# Designing a minibinder against an HTH arsR-type domain-containing protein

The target is an HTH arsR-type domain-containing protein from a Hyphomicrobiales bacterium.

Target sequence: MDQEQAIECFSAMAQETRLAILKLLMRKSPDGIRVSDISGKLDIVPSTLSGHLSVLRRSGLLNSNRNQREIFYSADLETINDLMLFIVEECCDGNLDSCEKTFRLLLSKTEKV

Starting minibinder: SSEKWKKAIMKFLKFAQENPDATMDDLMDKADELMEEVKGESEEEKKELAAVLTLMAEYLDIQ

Predicted complex (target, then binder):
């Protein structure tokens, strides 16, 4: 993940409503959930939700998938993992090999078996 | 964006490493504690750190 993409991700998630959407979708990924279910679970007006979803999708933090007549949104867990790695690398200040390895092990516990 | 921001993140990750059984509540309590380290910073910087720590907690909890 390059710095420009990381900045876009930070801008997208640094808002209370968008962060709540992202948290919900992380727990519903990779299958995702419908827009109406997001609206109902988070009590967000559909027109407002549409704008927030657009911002999050443009940053790369969300995916959409068509299942027949329905569109499901999910968190892009690979992009989120890359964002976590970018943050760890930024915090290590040039001790990348040793520091990155330690924090990668913590953050990549979700790397499958 | 600052040294305080980076220090807070490093402290959070160290807490998570030392406490592998931490619940989501435990992680969020630690995140709230670390927000004191940026108390004097801009509102934008505080919002960014809060968002980053929250996302890290969610990411680790779904592991």
């Amino acid at each position: 993940m390059d710095q420009e993409q990381a900045i876009e991700c930070f801008s997208a998630m640094a808002q209370e409503t968008r962060l709540a959407i992202l948290k919900l979708l992380m727990r519903k990924s990779p299958d995702g959930i419908r827009v109406s279910d997001i609206s109902g679970k988070l009590d967000i007006v559909p027109s407002t939700l549409s704008g927030h979803l657009s911002v999050l999708r443009r940053s790369g933090l969300l995916n959409s998938n068509r299942n027949q007549r329905e569109i499901f949104y999910s968190a892009d867990l690979e992009t989120i993992n890359d964002l976590m790695l970018f943050i760890v690398e930024e915090c290590c200040d040039g001790n990348l090999d040793s520091c990155e390895k330690t924090f990668r092990l913590l953050l990549s516990k979700t790397e499958k078996v | 964006s600052s040294e305080k921001w980076k220090k807070a993140i490093m402290k959070f990750l160290k807490f998570a490493q030392e406490n592998p059984d931490a619940t989501m509540d435990d992680l969020m309590d630690k995140a709230d504690e670390l927000m004191e380290e940026v108390k004097g910073e801009s509102e934008e910087e505080k919002k960014e750190l809060a968002a980053v720590l929250t996302l890290m907690a969610e990411y680790l909890d779904i592991q």

All structures and effects described here come from a prediction model, not from measurement, and real binding may differ.

## Helix 1 and the end of helix 3

Step 1 is L13H+Q63E. Binder L13, in helix 1, only grazes target V88, while Q63, at the binder's C-terminus, rests against target K109. Predicted affinity falls sharply, and the pair is dropped. H13 hydrogen bonds to target T102, but E63 finds no steady partner, and binder V52 and M56 both lose target I87. The new polar contacts may be poor compensation for that packing, though neither mutation is tested alone.

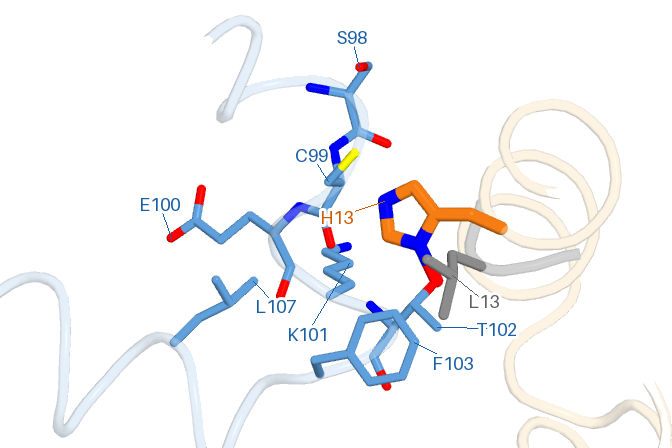
L13H near target S98 to F103, with the old side chain in gray, the new one in orange and target residues in blue. These views use one predicted model apiece and draw its polar contacts as dashes; the description keeps to bonds found in a majority of the models.

Step 2, E58R, changes a helix 3 glutamate that lies against target K23 and M26 and forms a salt bridge with R27. The result is a large predicted loss, so the starting design stays. R58 still reaches M26, but it puts a positive charge beside K23 and R27, and binder I62 loses its contact with R27. Attraction has probably turned into repulsion.

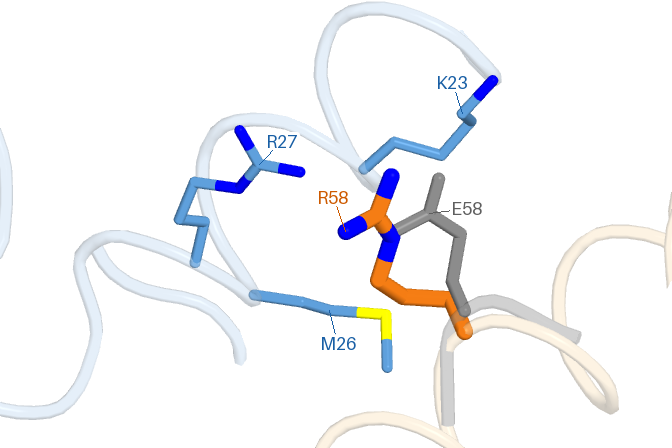
E58R beside target K23, M26 and R27.

In step 3 the mutations are L13I+Y59F. Binder L13 has only its light touch on V88, whereas Y59 in helix 3 sits against target M26, I80, N81 and M84 and hydrogen bonds to N81 and T110. The calculation disfavors the pair, and it is not kept. I13 meets target T102. F59 keeps the ring contacts but, having no hydroxyl, gives up the hydrogen bonds, which could explain some of the loss.

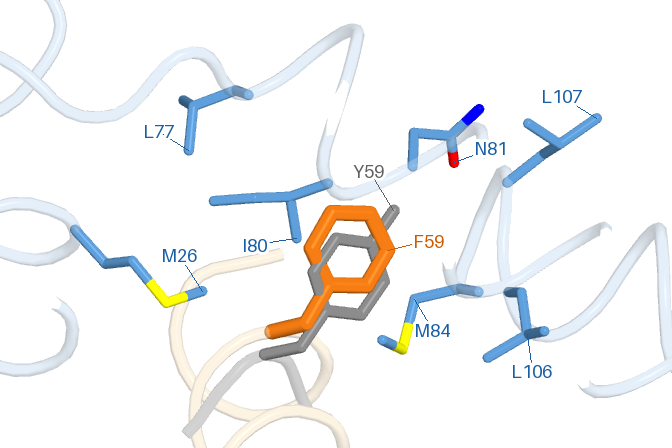
Y59F among target M26, I80, N81 and M84.

Step 4 combines P20I+E58Q. Binder P20 is a loop residue with no steady target contact, and E58 is the salt bridge partner of target R27. This is expected to hurt and is discarded. I20 just brushes target L105, while Q58 holds only M26. Glutamine is about the size of glutamate, so the missing charge is a likely cause, although replacing a loop proline may also cost something.

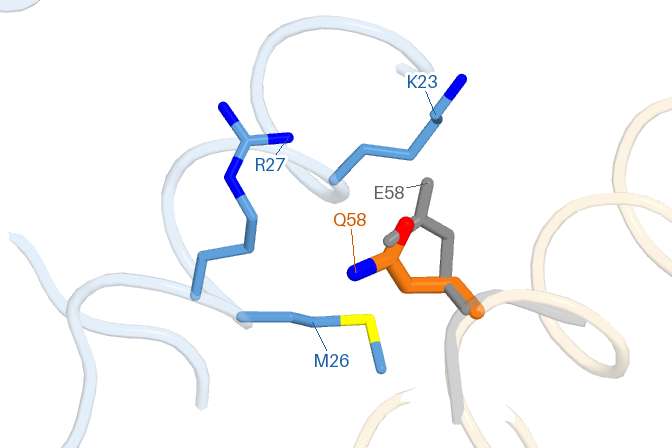
E58Q with target K23, M26 and R27.

Step 5 makes the single mutation M10L, at a helix 1 position touching target C91. Predicted affinity is essentially unchanged, so methionine stays. L10 makes the same contact, and binder Q17 picks up target K101. The two similarly sized hydrophobic side chains seem interchangeable here.

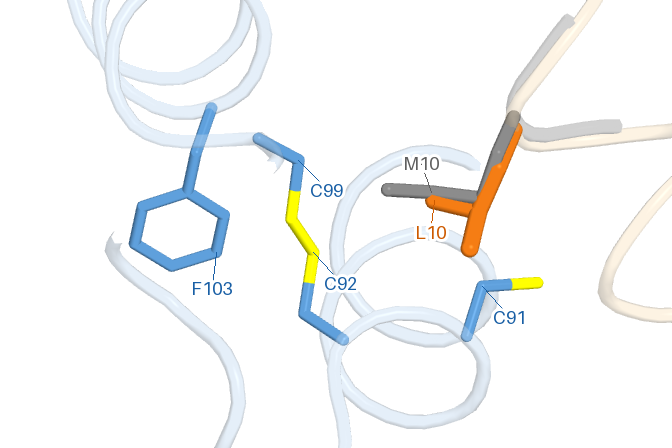
M10L near target C91, C92, C99 and F103.

Step 6 tries M10L+L13Y, changing both the binder methionine against C91 and the leucine at the edge of V88. Predicted affinity falls, and the starting design remains the best design so far. L10 adds target F103. Y13 lies against target T102, F103, L105 and L106 and makes backbone hydrogen bonds there, while binder M56 loses I87. Since M10L alone is neutral, tyrosine is the likelier culprit, despite its new contacts.

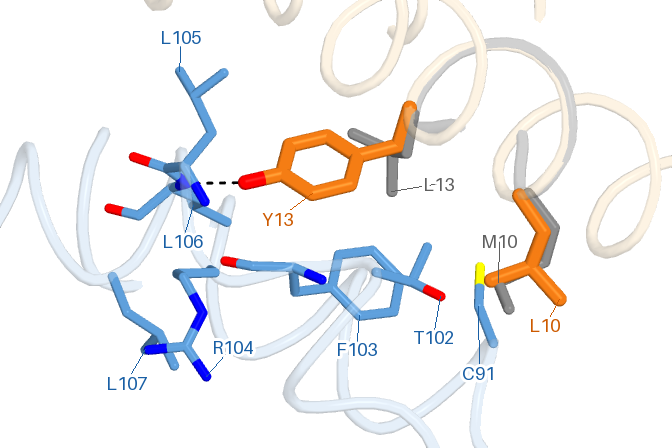
L13Y+M10L with target C91 and T102 to L107.

## The patch around target M26 and M84

Step 7 is A16V+Y59W. Binder A16 in helix 1 has no steady contact, and Y59 covers target M26, I80, N81 and M84, with hydrogen bonds to N81 and T110. The pair is favored by the calculation and becomes the best design so far. W59 keeps M84 and the hydrogen bond to N81, and now reaches target L105 and L106. V16 only skims target T102. The larger indole plausibly suits this site by covering leucines while still offering a polar NH, but this step cannot divide the credit.

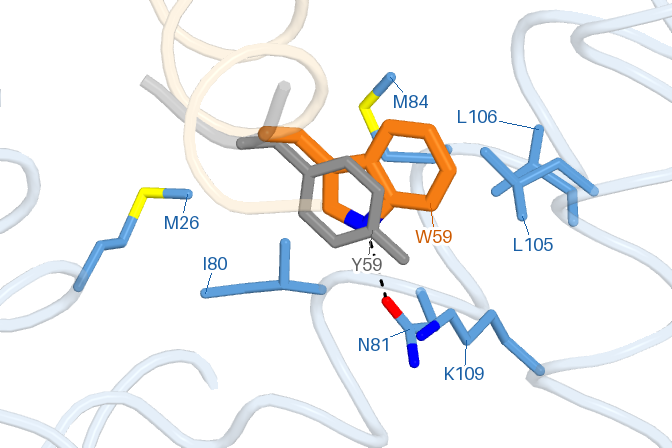
Y59W with target N81, M84, L105 and L106.

Step 8 applies E58Y+W59Y to that design. Binder E58 pairs with target R27 and touches K23 and M26, while W59 contacts N81, M84, L105 and L106. A predicted loss follows, and neither mutation is kept. Y58 lies along K23, M26 and R27 but cannot form the salt bridge. Y59 returns to M26 and I80 and adds target L107, leaving L105 and L106. Either change could be responsible.

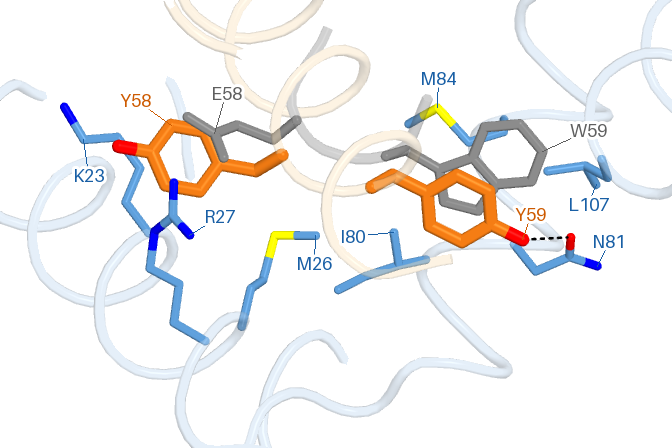
W59Y+E58Y with target K23, M26, R27, N81 and M84.

Step 9 is W59Y alone, which leaves V16 in place and replaces the binder ring touching target N81, M84, L105 and L106. The reversal is expected to hurt, so tryptophan stays. Y59 still hydrogen bonds to N81 but misses both leucines, and binder L13 loses V88. This isolates tryptophan as a contributor to the predicted gain in step 7, probably through its longer hydrophobic reach.

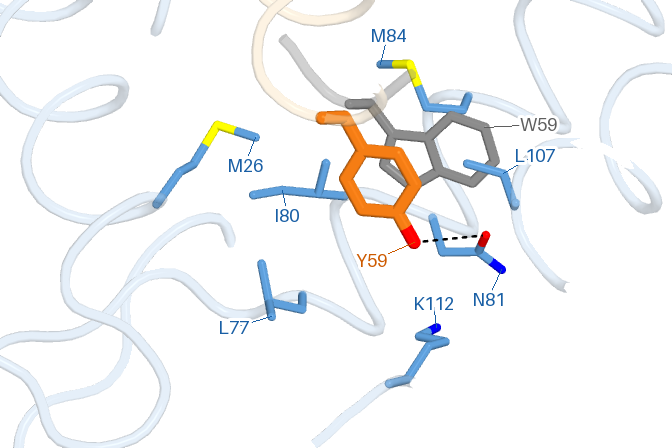
W59Y among target M26, I80, N81 and M84.

## Near target M13 and C91

Step 10, A51F, replaces a small helix 3 residue nestled against target M13 and L19. The calculation strongly disfavors it, and alanine stays. F51 keeps L19 but leaves M13 for target A14, Q15 and E16, and neighboring binder V52 loses I87. The ring probably does not fit where the methyl group sits and disturbs the seating of the helix.

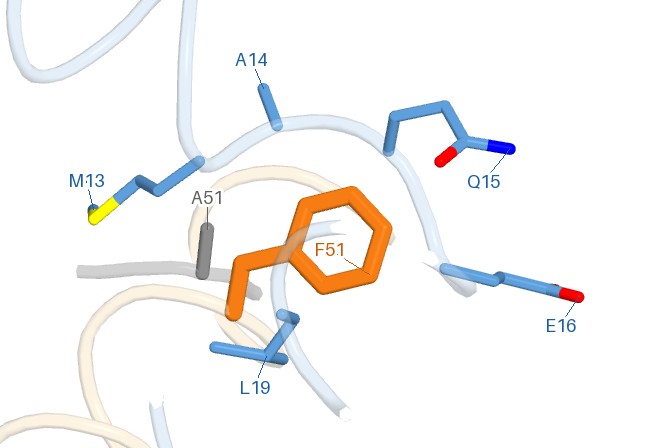
A51F beside target M13, A14, Q15, E16 and L19.

Step 11 turns to helix 1 with K6S+I9N. Binder K6 leans on target C91, and I9 touches both I87 and C91. Predicted affinity drops steeply, so the pair is set aside. S6 hardly reaches C91, and N9 keeps C91 but loses I87. Short polar side chains are likely a poor cover for this hydrophobic surface, although the cost cannot be assigned to either one.

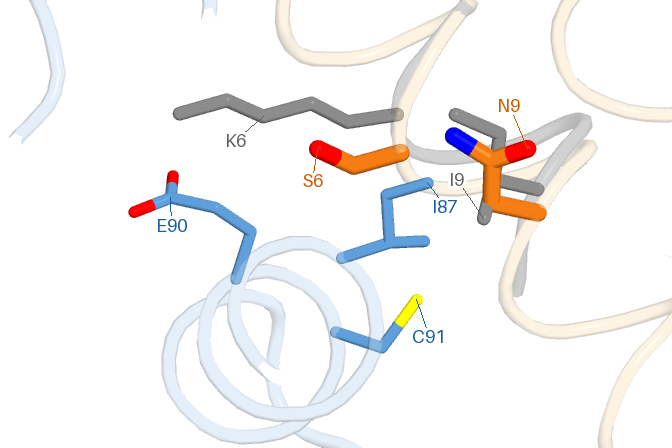
I9N+K6S facing target I87, E90 and C91.

## Along helix 3

In step 12, L55F+W59S, binder L55 starts out against target M13, M26 and M84, and W59 spans N81, M84, L105 and L106. The combination is a predicted loss and is not carried forward. F55 keeps the leucine's partners and adds target I80, L83 and I87, but S59 retains only M84. Given step 9, removing tryptophan is the likely cost, and it could mask whatever phenylalanine does.

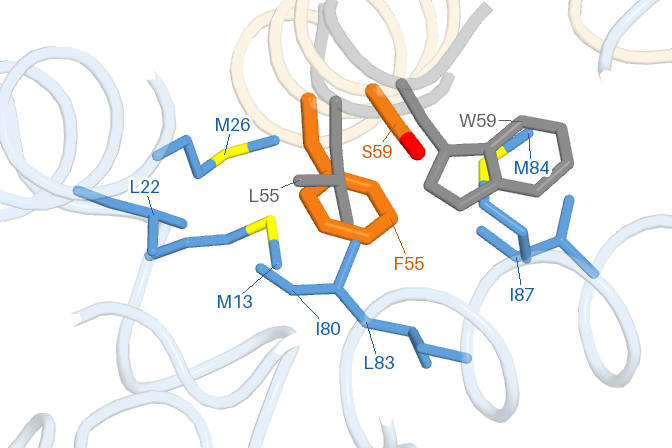
L55F+W59S with target M13, M26, I80, L83, M84 and I87.

Step 13 is A51K, again at the binder alanine facing target M13 and L19. It is expected to hurt badly and is dropped. K51 hydrogen bonds to the backbone of target A14 but leaves M13. Nearby, binder V52 loses target F10 and binder T54 loses L19. With both an aromatic and a charged replacement faring poorly, lack of room is the simplest explanation.

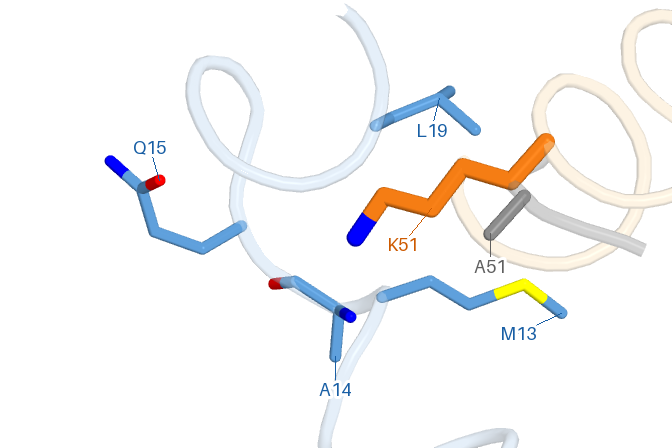
A51K near target M13, A14, Q15 and L19.

Step 14 pairs V52Y+E58M. Binder V52 sits among target F10, M13 and I87, and E58 holds the salt bridge to R27. The predicted loss is large, and the step 7 design stays. Y52 gives up M13 and reaches target M84, bonding to its backbone. M58 lies against K23, M26 and R27 without a charge, and binder W59 loses L106. Crowding at 52 and the missing salt bridge are both plausible causes.

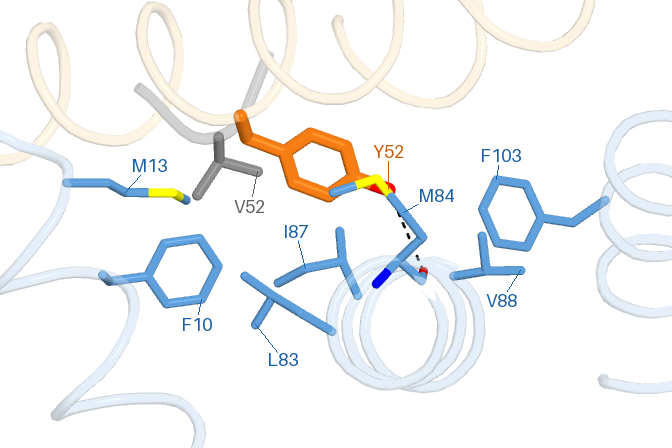
V52Y among target F10, M13, M84 and I87.

Step 15 tests K6V+W59F, changing the binder lysine on target C91 and the tryptophan that bonds to N81 and touches M84, L105 and L106. Predicted affinity falls a long way, so both are discarded. V6 still touches C91. F59 contacts M26, I80, N81, M84 and L106, but loses L105 and cannot donate the hydrogen bond. That fits a preference for tryptophan, though losing the lysine may matter too.

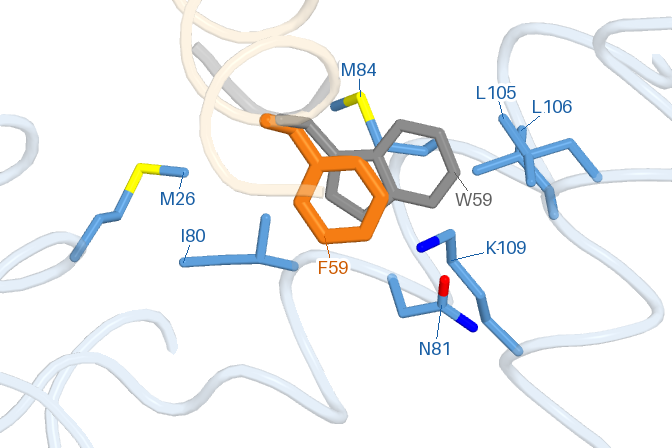
W59F with target M26, N81, M84, L105 and L106.

## The edges of the interface

Step 16 is Q17N+Q63H. Binder Q17 in helix 1 hydrogen bonds to the backbone of target D97, E100 and K101, while Q63 touches L105 and bonds to K109. The calculation shows no real difference, and both glutamines stay. N17 rests on target S98 and H63 on K109, without the earlier hydrogen bonds. Those bonds may be worth little, perhaps because water competes for them.

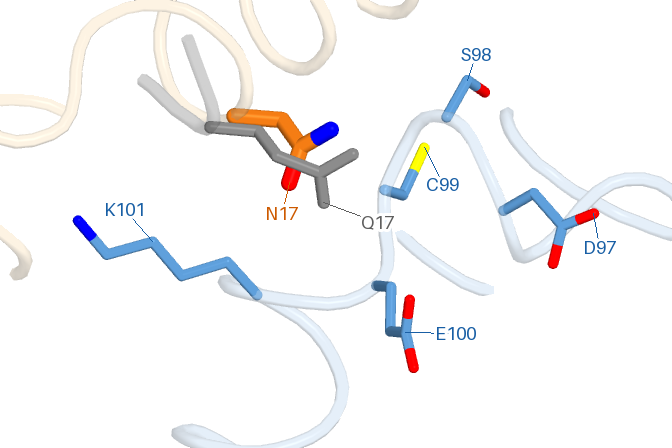
Q17N alongside target D97 to K101.

Step 17 brings K14R+E58K. Binder K14 in helix 1 is only in marginal contact with target S98, and E58 is paired with R27. The mutations are strongly disfavored by the calculation and are not kept. R14 has no steady contact, and K58 places a positive charge next to R27. Binder D61 also loses its salt bridge to R27, and W59 its bond to N81. The resemblance to step 2 points to charge repulsion.

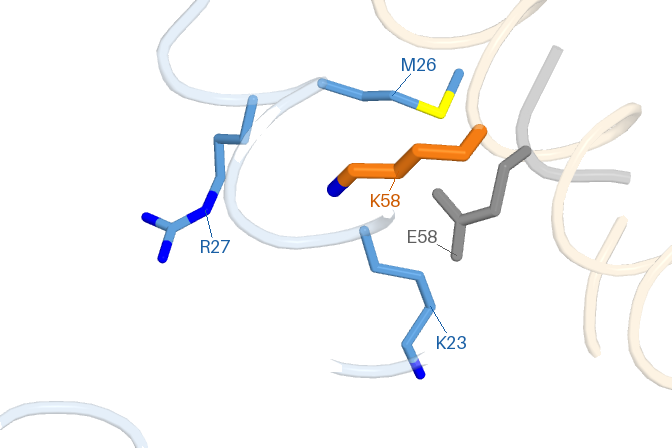
E58K beside target K23, M26 and R27.

## Facing target C92 and M84

Step 18 is M10S, at the binder methionine that now lies against target C91 and C92. Predicted affinity rises, making this the best design so far. S10 only lightly touches target C91 and S98, while binder K14 settles against S98 and binder E48 gains target A14. Since leucine made no difference earlier, a smaller side chain may let the surfaces sit closer, but the contacts do not fully explain the result.

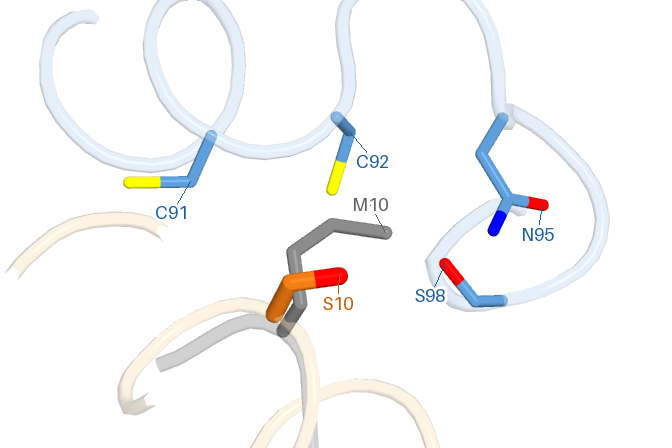
M10S near target C91, C92, N95 and S98.

Step 19 applies S2A+L55F to the S10 design. Binder S2, at the start of helix 1, has no steady target contact, and L55 touches target M13, M26 and M84. This is a predicted gain, and both mutations are kept. A2 also stays clear of the target. F55 adds target I80, L83 and I87, and W59 gains M26, although binder V52 loses M13 and I87. The ring probably fills the hydrophobic pocket better, this time with tryptophan still beside it, but a contribution from S2A cannot be excluded.

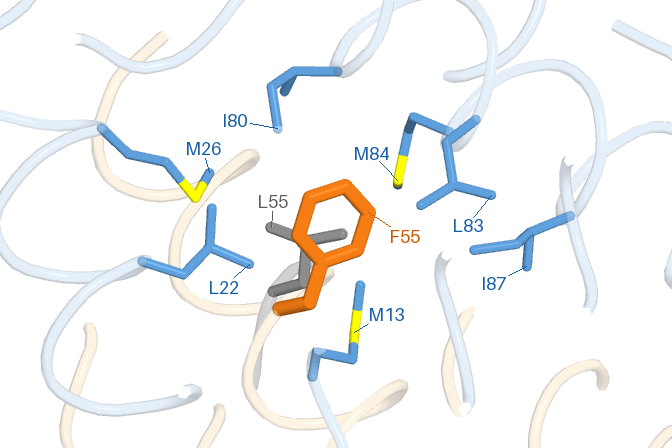
L55F among target M13, M26, I80, L83, M84 and I87.

## What the predictions favor for this target

The best design overall comes from step 19 and carries S2A+M10S+A16V+L55F+Y59W. Its predicted affinity is far higher than that of the starting design, and the model is confident about its interface.

Final sequence: SAEKWKKAISKFLKFVQENPDATMDDLMDKADELMEEVKGESEEEKKELAAVLTFMAEWLDIQ

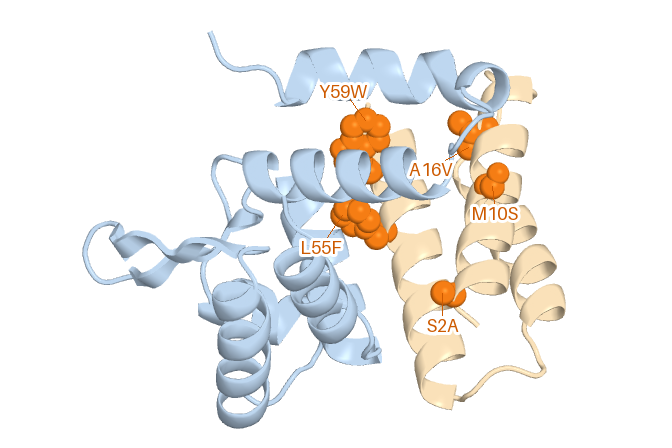
The final complex, with the target in pale blue, the binder in pale orange and side chains that differ from the start as orange spheres.

The predictions favor a hydrophobic center on binder helix 3. Phenylalanine at 55 appears to suit the pocket formed by target M13, M26, I80, L83, M84 and I87. At 59, tryptophan is preferred, combining a hydrogen bond to target N81 with contacts to M84, L105 and L106. Beside this center, binder E58 and D61 pair with target R27. Every design that replaces E58 fares worse in the calculation, and a positive charge there is especially worth avoiding.

Binder position 51 is best left as alanine against target M13 and L19, since bulky replacements bring large predicted losses. V52, which touches target F10, is also safer unchanged, though its only replacement comes with a second mutation.

On helix 1, the predictions favor small serine over methionine at 10. They also support keeping binder K6 against target E90 and C91, I9 against I87 and C91, and L13 against V88, with the caveat that these are only changed in pairs. Binder positions 17 and 63 look more tolerant. Extra contacts or hydrogen bonds alone are a poor guide: on this target, the predictions favor side chains that fit the available space and preserve the charge pairing at R27.